Design review of a minibinder against an Enterobacterales DUF6527 family protein

The target was a DUF6527 family protein from Enterobacterales, and the sequence used may be a single domain of it. Its site combined strands, loops and a little helix, with aromatic side chains, accessible backbone groups and several basic residues.

Target sequence: MCHILAKILRWLNFTHFDFITKKSKSYPLASEVNDEEIIFVTDSGVQKWACLRCPGQCGAVISLSLNQNRSPKWTLTTDLLNRSTLKPSIHQTNKCGCHFWITKGQVIWCKNGKPQKYN

Starting binder, 83 residues: DLERYLRTLFREVLLEDYAEAARHGEAGNVDHIIKRAGYRVFELAVKRGRITQEQFDDNPDLSSDVSAEARDYLRQQGLIDSV

Predicted starting complex, target first:
Amino acid sequence: MCHILAKILRWLNFTHFDFITKKSKSYPLASEVNDEEIIFVTDSGVQKWACLRCPGQCGAVISLSLNQNRSPKWTLTTDLLNRSTLKPSIHQTNKCGCHFWITKGQVIWCKNGKPQKYN
Amino acid sequence: DLERYLRTLFREVLLEDYAEAARHGEAGNVDHIIKRAGYRVFELAVKRGRITQEQFDDNPDLSSDVSAEARDYLRQQGLIDSV
């Protein structure tokens, strides 16, 4: 329901986003991570993972640890429209090479971070 | 011992999760498959009394050693590329 409302507001040009965040108690199957969604894996107030599809369209599901006792780690904050900000940037160095920030659900590409066409 | 139990269970869960991913065209998402399998192994270990809920919450991801072993195992099974 909140997901639908956010899309209506985007259509009416009231807000911009590439991703809307949904909570889950379960670590999602790759097939369950839809485009334009960030799956926030959390249970009983414990933040565990943020899962999203690579915005560079390589099809990879990126899983970011929210466990502050591990490295690498990310922080996730979510606004009233379920748009998340992730810090620090995401860099898929051993995959498609995507390098970007997620700020209020929007992809902000780092310099040369958008994957080039290949094959 | 606990480590051997977890590794044995992890291999079983890993193969199941790989097969599920393959059925949905997601077999290429190896890192995600491994991480999900590790999460489910710890969750099962809590349910079966082998680790505590606190241990699960404090360490919800696999160690780098176990993750590397998982990738090696999938290679040995011919499911992902060698190197």

At the start, binder helix 1 and the following loop covered target L29, A30 and S31, with binder E26 forming a salt bridge to target R53 and binder N29 reaching the target backbone at G59 and V61. Helix 2 laid binder H32, K35, R36 and Y39 against target Y27. Helix 3 and the next loop met target V46, K48, N67 and R70. All structures and outcomes were computed, by comparing predicted interfaces, and none was measured.

Per the model, binding after D58I moved neither up nor down relative to the starting design. Binder D58, in helix 3, hydrogen-bonded to target N67 through its backbone, and isoleucine kept that bond. A main-chain contact can survive a change of side chain, which probably explained the tolerance. The substitution was not carried forward.

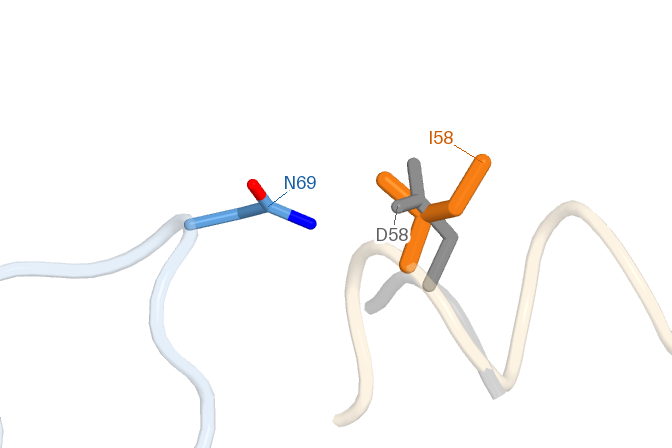
Binder D58I near target N69, with the old side chain gray, the new one orange and the target's residues blue. These views use one predicted model apiece and draw its polar contacts as dashes; the discussion ignores those that don't recur across predictions.

From what the model said, R36W likely diminished binding greatly. Binder R36, in helix 2, had hydrogen-bonded to the backbone of target Y27 and lain against Y27 and L29. With tryptophan, the binder could not be placed reliably. A rigid, bulky ring may have been unable to match arginine's combination of slender packing and a far-reaching hydrogen-bond donor.

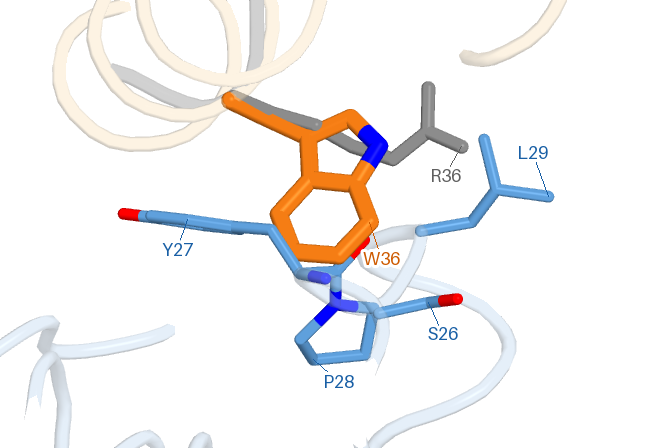
Binder R36W, laid onto the earlier design's pose, with target S26, Y27, P28 and L29.

The N29M+D61E variant was one to drop, predicted to bind far worse. Both binder positions lay in loops. N29 had hydrogen-bonded to the backbone of target G59 and V61, while D61 had formed a salt bridge with target R70. No dependable complex emerged. Methionine cannot replace the amide's hydrogen bonds, whereas glutamate keeps the charge, so N29M was the more obvious suspect, though neither substitution was tested alone.

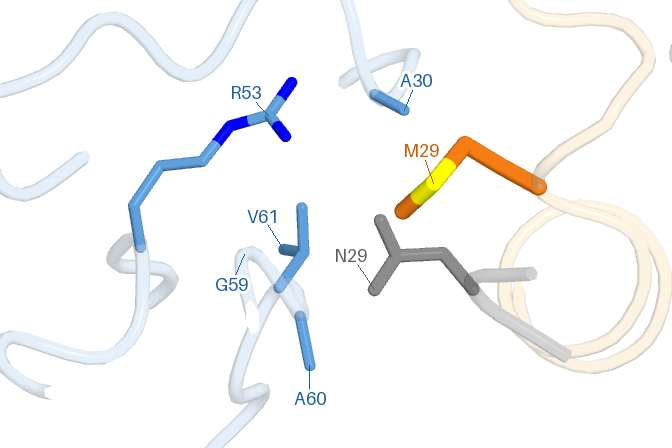
Binder N29M with target A30, R53, G59, A60 and V61.

After H24E+Q76E, modelled binding moved upward, and both substitutions entered the running best. In helix 1, binder H24 had simply rested against target S31; glutamate kept that contact and added a hydrogen bond, a carboxylate being a good acceptor for serine. Binder position 76, in helix 4, had no lasting target contact in either form. Elsewhere, binder D31 gained a salt bridge with target K95, and binder K35 lost its bond to the backbone of target S63. The new bond at S31 was a plausible contributor, but added negative charge might also have suited this basic site.

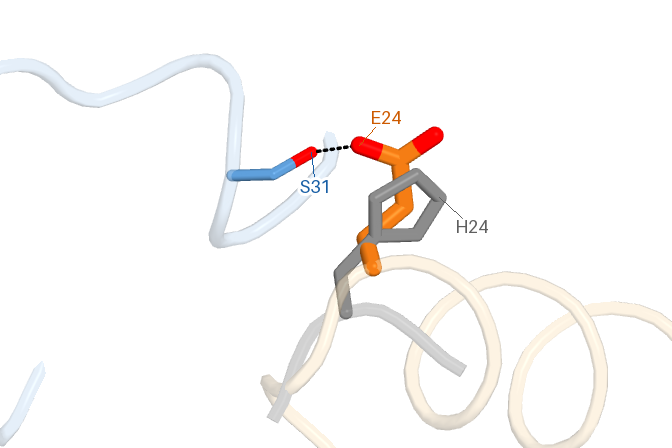
Binder H24E with target S31.

The model indicated that K35L+Y39F likely weakened binding by a large margin. In the running best, binder K35 only grazed target Y27, W49 and S63, while binder Y39 lay against target Y27, K48 and W49 and hydrogen-bonded to the backbone of K25. Leucine packed against Y27 and W49, and phenylalanine kept the ring contacts but lost the hydrogen bond. Hydrophobic contact alone thus seemed insufficient on this face of helix 2, although the costs of losing the hydroxyl and the amine could not be separated.

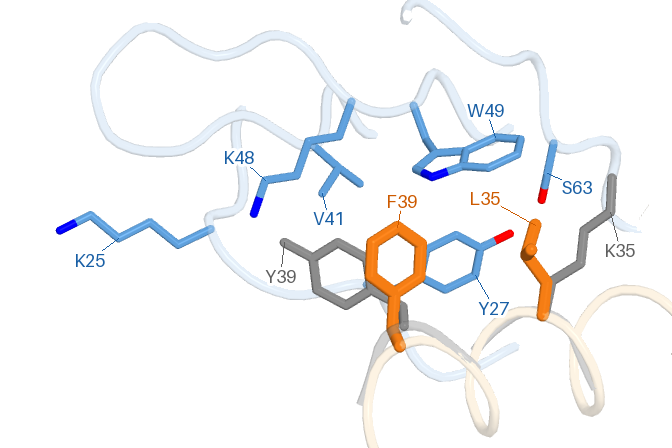
Binder K35L+Y39F with target K25, Y27, V41, K48, W49 and S63.

The H32F variant was discarded, with far worse predicted binding. Binder H32, in helix 2, sat among target Y27, A30 and V61 and hydrogen-bonded to S63 and the backbone of P28. Phenylalanine occupied the same spot and also reached target C51, but made neither bond. Binder R36 picked up a bond to the P28 backbone, and binder N29 lost contact with A30. The pocket apparently needed the ring nitrogens of histidine more than extra nonpolar surface.

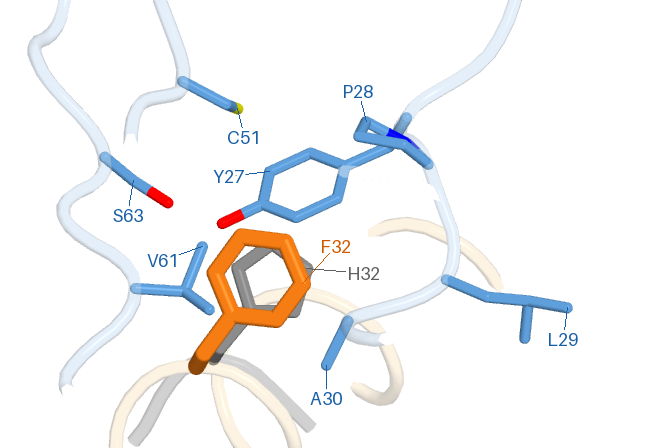
Binder H32F with target Y27, P28, L29, A30, C51, V61 and S63.

With E26W+K35V, computed binding fell far below the running best, and the binder's placement became uncertain. Binder loop residue E26 had touched target A30 and S31 and paired with R53, while binder K35 had made only light contact. Tryptophan removed the charge needed for that salt bridge, and valine put a poor helix former into helix 2. Either could have been responsible.

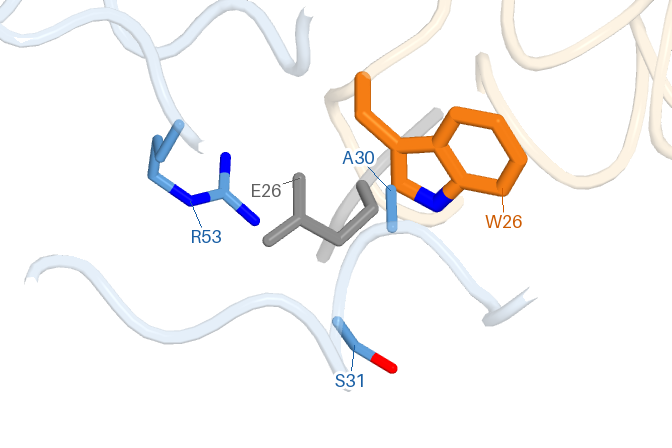
Binder E26W with target A30, S31 and R53.

According to the model, D31S+Y39L likely reduced binding severely, and it gave no trustworthy pose. Both substitutions lay in helix 2. Serine could not keep binder D31's salt bridge to target K95. Leucine lacked both the hydroxyl that could bond to the backbone of target K25 and the ring that had met target Y27, K48 and W49. The loss could not be assigned to either one.

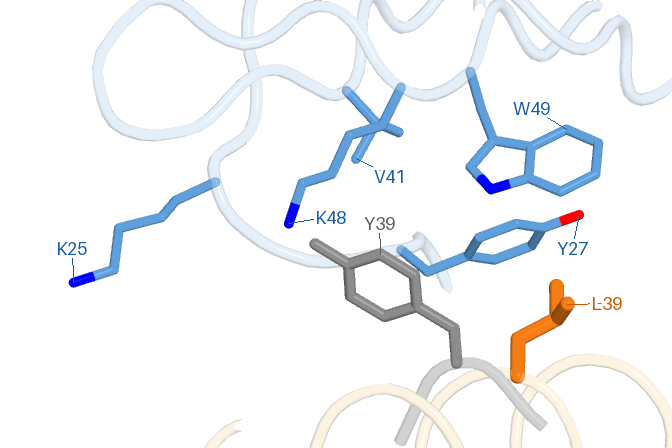
Binder Y39L, laid onto the earlier design's pose, with target K25, Y27, V41, K48 and W49.

The E43T+D58N variant was dropped, as it was expected to bind far worse. Binder E43, in helix 2, had only brushed target S26, and binder D58 had reached target N67 through its backbone. The model found no convincing arrangement for the variant, which those modest contacts did not explain. Since position 58 had tolerated isoleucine, a helix penalty from threonine was one untested possibility.

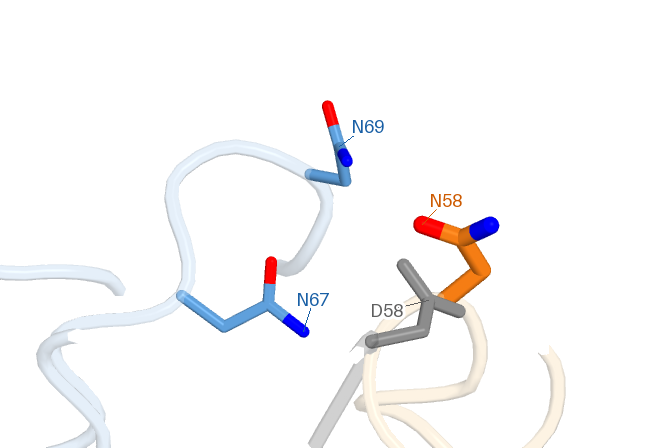
Binder D58N, laid onto the earlier design's pose, with target N67 and N69.

Per the model, binding after Y39F+D61E moved sharply downward, with no reliable pose. Binder Y39 again lost its hydroxyl, and binder D61, then resting against target W49 and R70, grew by one methylene. Both changes looked conservative, yet each had already appeared in a poorly ranked pair. The result fitted a role for the bond to the target K25 backbone without isolating it.

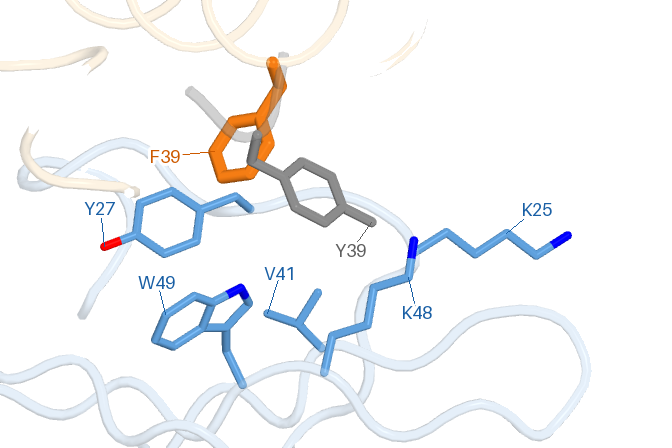
Binder Y39F with target K25, Y27, V41, K48 and W49.

From the prediction, F56W likely diminished binding. Binder F56, in helix 3, had skimmed target D43 and K48; tryptophan instead lay against target R70 and bonded to it through the binder backbone. Binder D57 left target V46 for N67 and N69, binder D58 lost its bond to N67, and binder K35 regained its bond to target S63. The larger ring seemed to shift helix 3 into a less favorable position despite the new contacts.

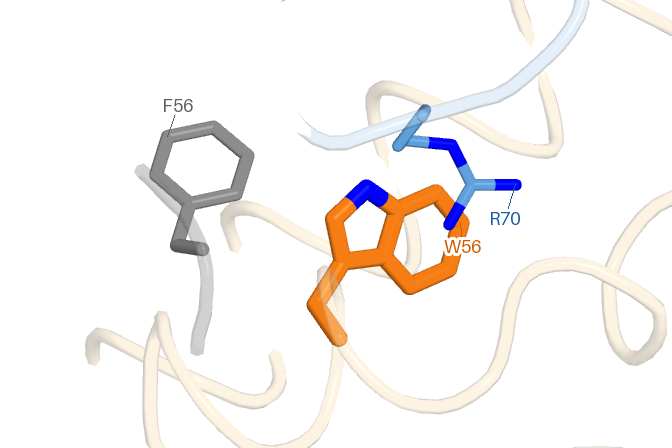
Binder F56W with target R70, the old binder laid onto the new pose.

The E24D+K35D variant was set aside, modelled as binding far worse. The shorter acid at binder position 24 still touched and hydrogen-bonded to target S31. At binder position 35, aspartate grazed target Y27 and S63 but no longer reached W49, and binder D58 lost its backbone bond to target N67. These small changes did not fully explain so large a loss. Reversing the charge at position 35, with a residue poorly suited to a helix, was a plausible cause, though it was not tested alone.

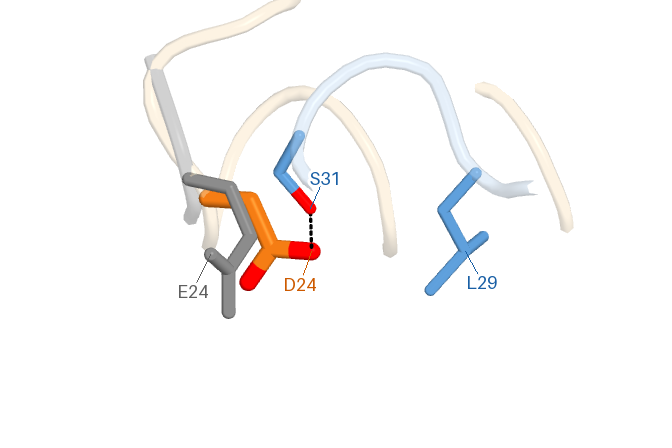
Binder E24D with target L29 and S31.

After L62Y, predicted binding rose, and the substitution joined H24E+Q76E in the running best. Neither side chain at this binder loop position held a steady target contact, so direct contacts did not explain the gain. Elsewhere, binder K35 settled against target Y27, binder P60 gained contacts with target K48 and N67, and binder N29 lost contact with target A30. Tyrosine may have acted indirectly by changing how the loop sat.

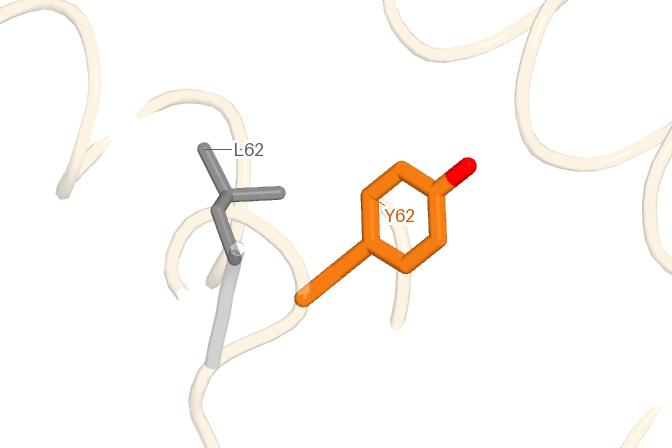
Binder L62Y, with no target residue close enough to be drawn.

The model suggested that K35L+Y39E likely cut binding sharply. By then, binder K35 lay against target Y27 and W49 and bonded to the backbone of S63, while binder Y39 bonded to the target K25 backbone and touched S26, Y27, V41, K48 and W49. The variant could not be positioned with any certainty. Leucine had no amine to offer S63, and glutamate replaced a broad ring with a charge in a largely nonpolar patch. Any attraction to target K48 was apparently too little to compensate for the two changes.

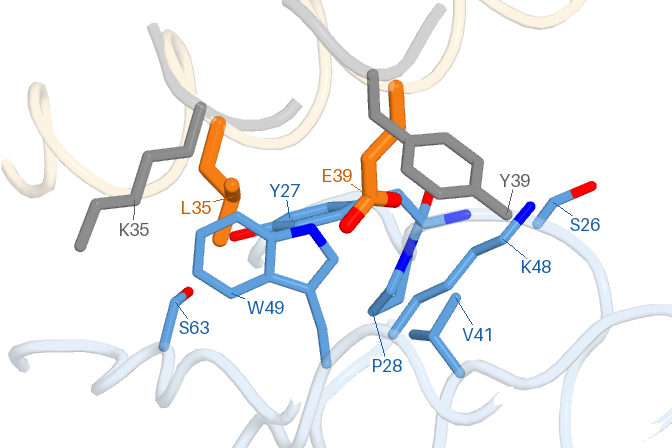
Binder K35L+Y39E, laid onto the earlier design's pose, with target S26, Y27, P28, V41, K48, W49 and S63.

The Q53I variant was rejected, with far worse computed binding. Binder Q53, in helix 3, had made only glancing contact with target D43 and K48, yet isoleucine left the model without a dependable complex. So slight a contact did not account for the result. A branched, nonpolar side chain may have disturbed the helix or sat poorly beside those two charged residues.

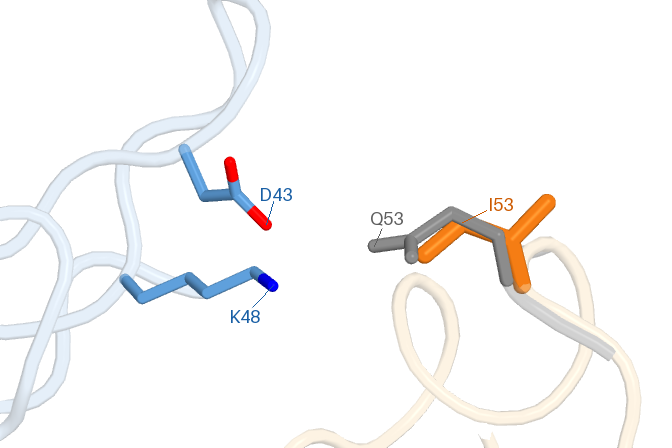
Binder Q53I, laid onto the earlier design's pose, with target D43 and K48.

Per the model, binding after E43Q+D61G moved upward, and both substitutions were kept. Binder E43 had brushed target K25 and S26, whereas glutamine brushed target K25 and D43. Glycine gave up binder D61's contact with target W49 and its salt bridge with R70. Nearby, binder F56 came to rest against target K48, binder D57 gained a backbone bond to target N67, and binder P60 traded target K48 for R70. Glycine's flexibility may have let the loop and helix 3 settle, and the neutral amide may have eased repulsion from target D43, but neither effect was isolated.

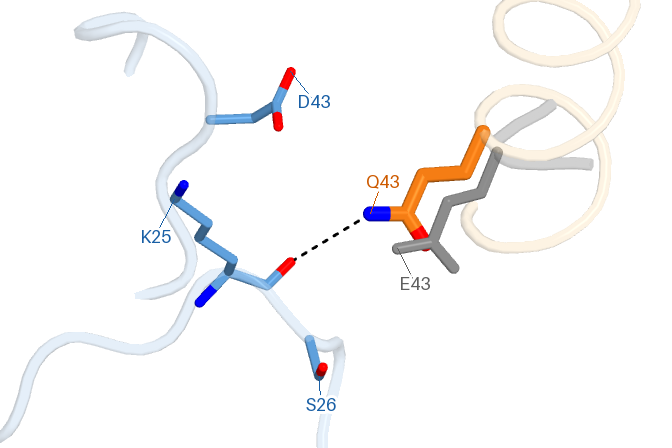
Binder E43Q with target K25, S26 and D43.

The best design overall carried H24E+E43Q+D61G+L62Y+Q76E. It was predicted to bind far better than the start, and its interface was modelled with confidence. In that complex, binder Y62 lay against target W49 and binder Q53 hydrogen-bonded to target D43, while binder E24 still touched target S31 but without the earlier hydrogen bond.

Final binder: DLERYLRTLFREVLLEDYAEAAREGEAGNVDHIIKRAGYRVFQLAVKRGRITQEQFDDNPGYSSDVSAEARDYLREQGLIDSV

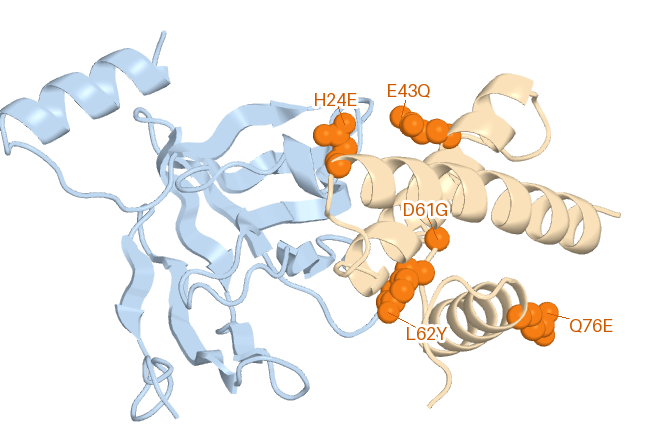
The whole final complex, with the target pale blue, the binder pale orange and the side chains that differ from the start as orange spheres.

The predictions favored a binder whose helix 2 surrounded target Y27 with side chains that could both pack and hydrogen-bond. The clearest cases were histidine at binder position 32 and arginine at 36, where single aromatic replacements were very costly. Lysine at 35 and tyrosine at 39 fitted the same pattern, although they were changed only in pairs. Similar paired evidence supported keeping asparagine at 29 for the backbone of target G59 and V61, and acids at 26 and 31 for target R53 and K95.

At the edges, the predictions favored glutamine at binder position 53, phenylalanine over tryptophan at 56 and tyrosine at 62. Glutamate at 24 and 76, glutamine at 43 and glycine at 61 all belonged to favorable pairs, and the salt bridge to target R70 appeared dispensable. Binder D57, which paired with target K48, was never varied. What the model consistently disfavored were variants that traded a side chain's hydrogen bonds for bulk or nonpolar surface, even when the new residue touched more of the target.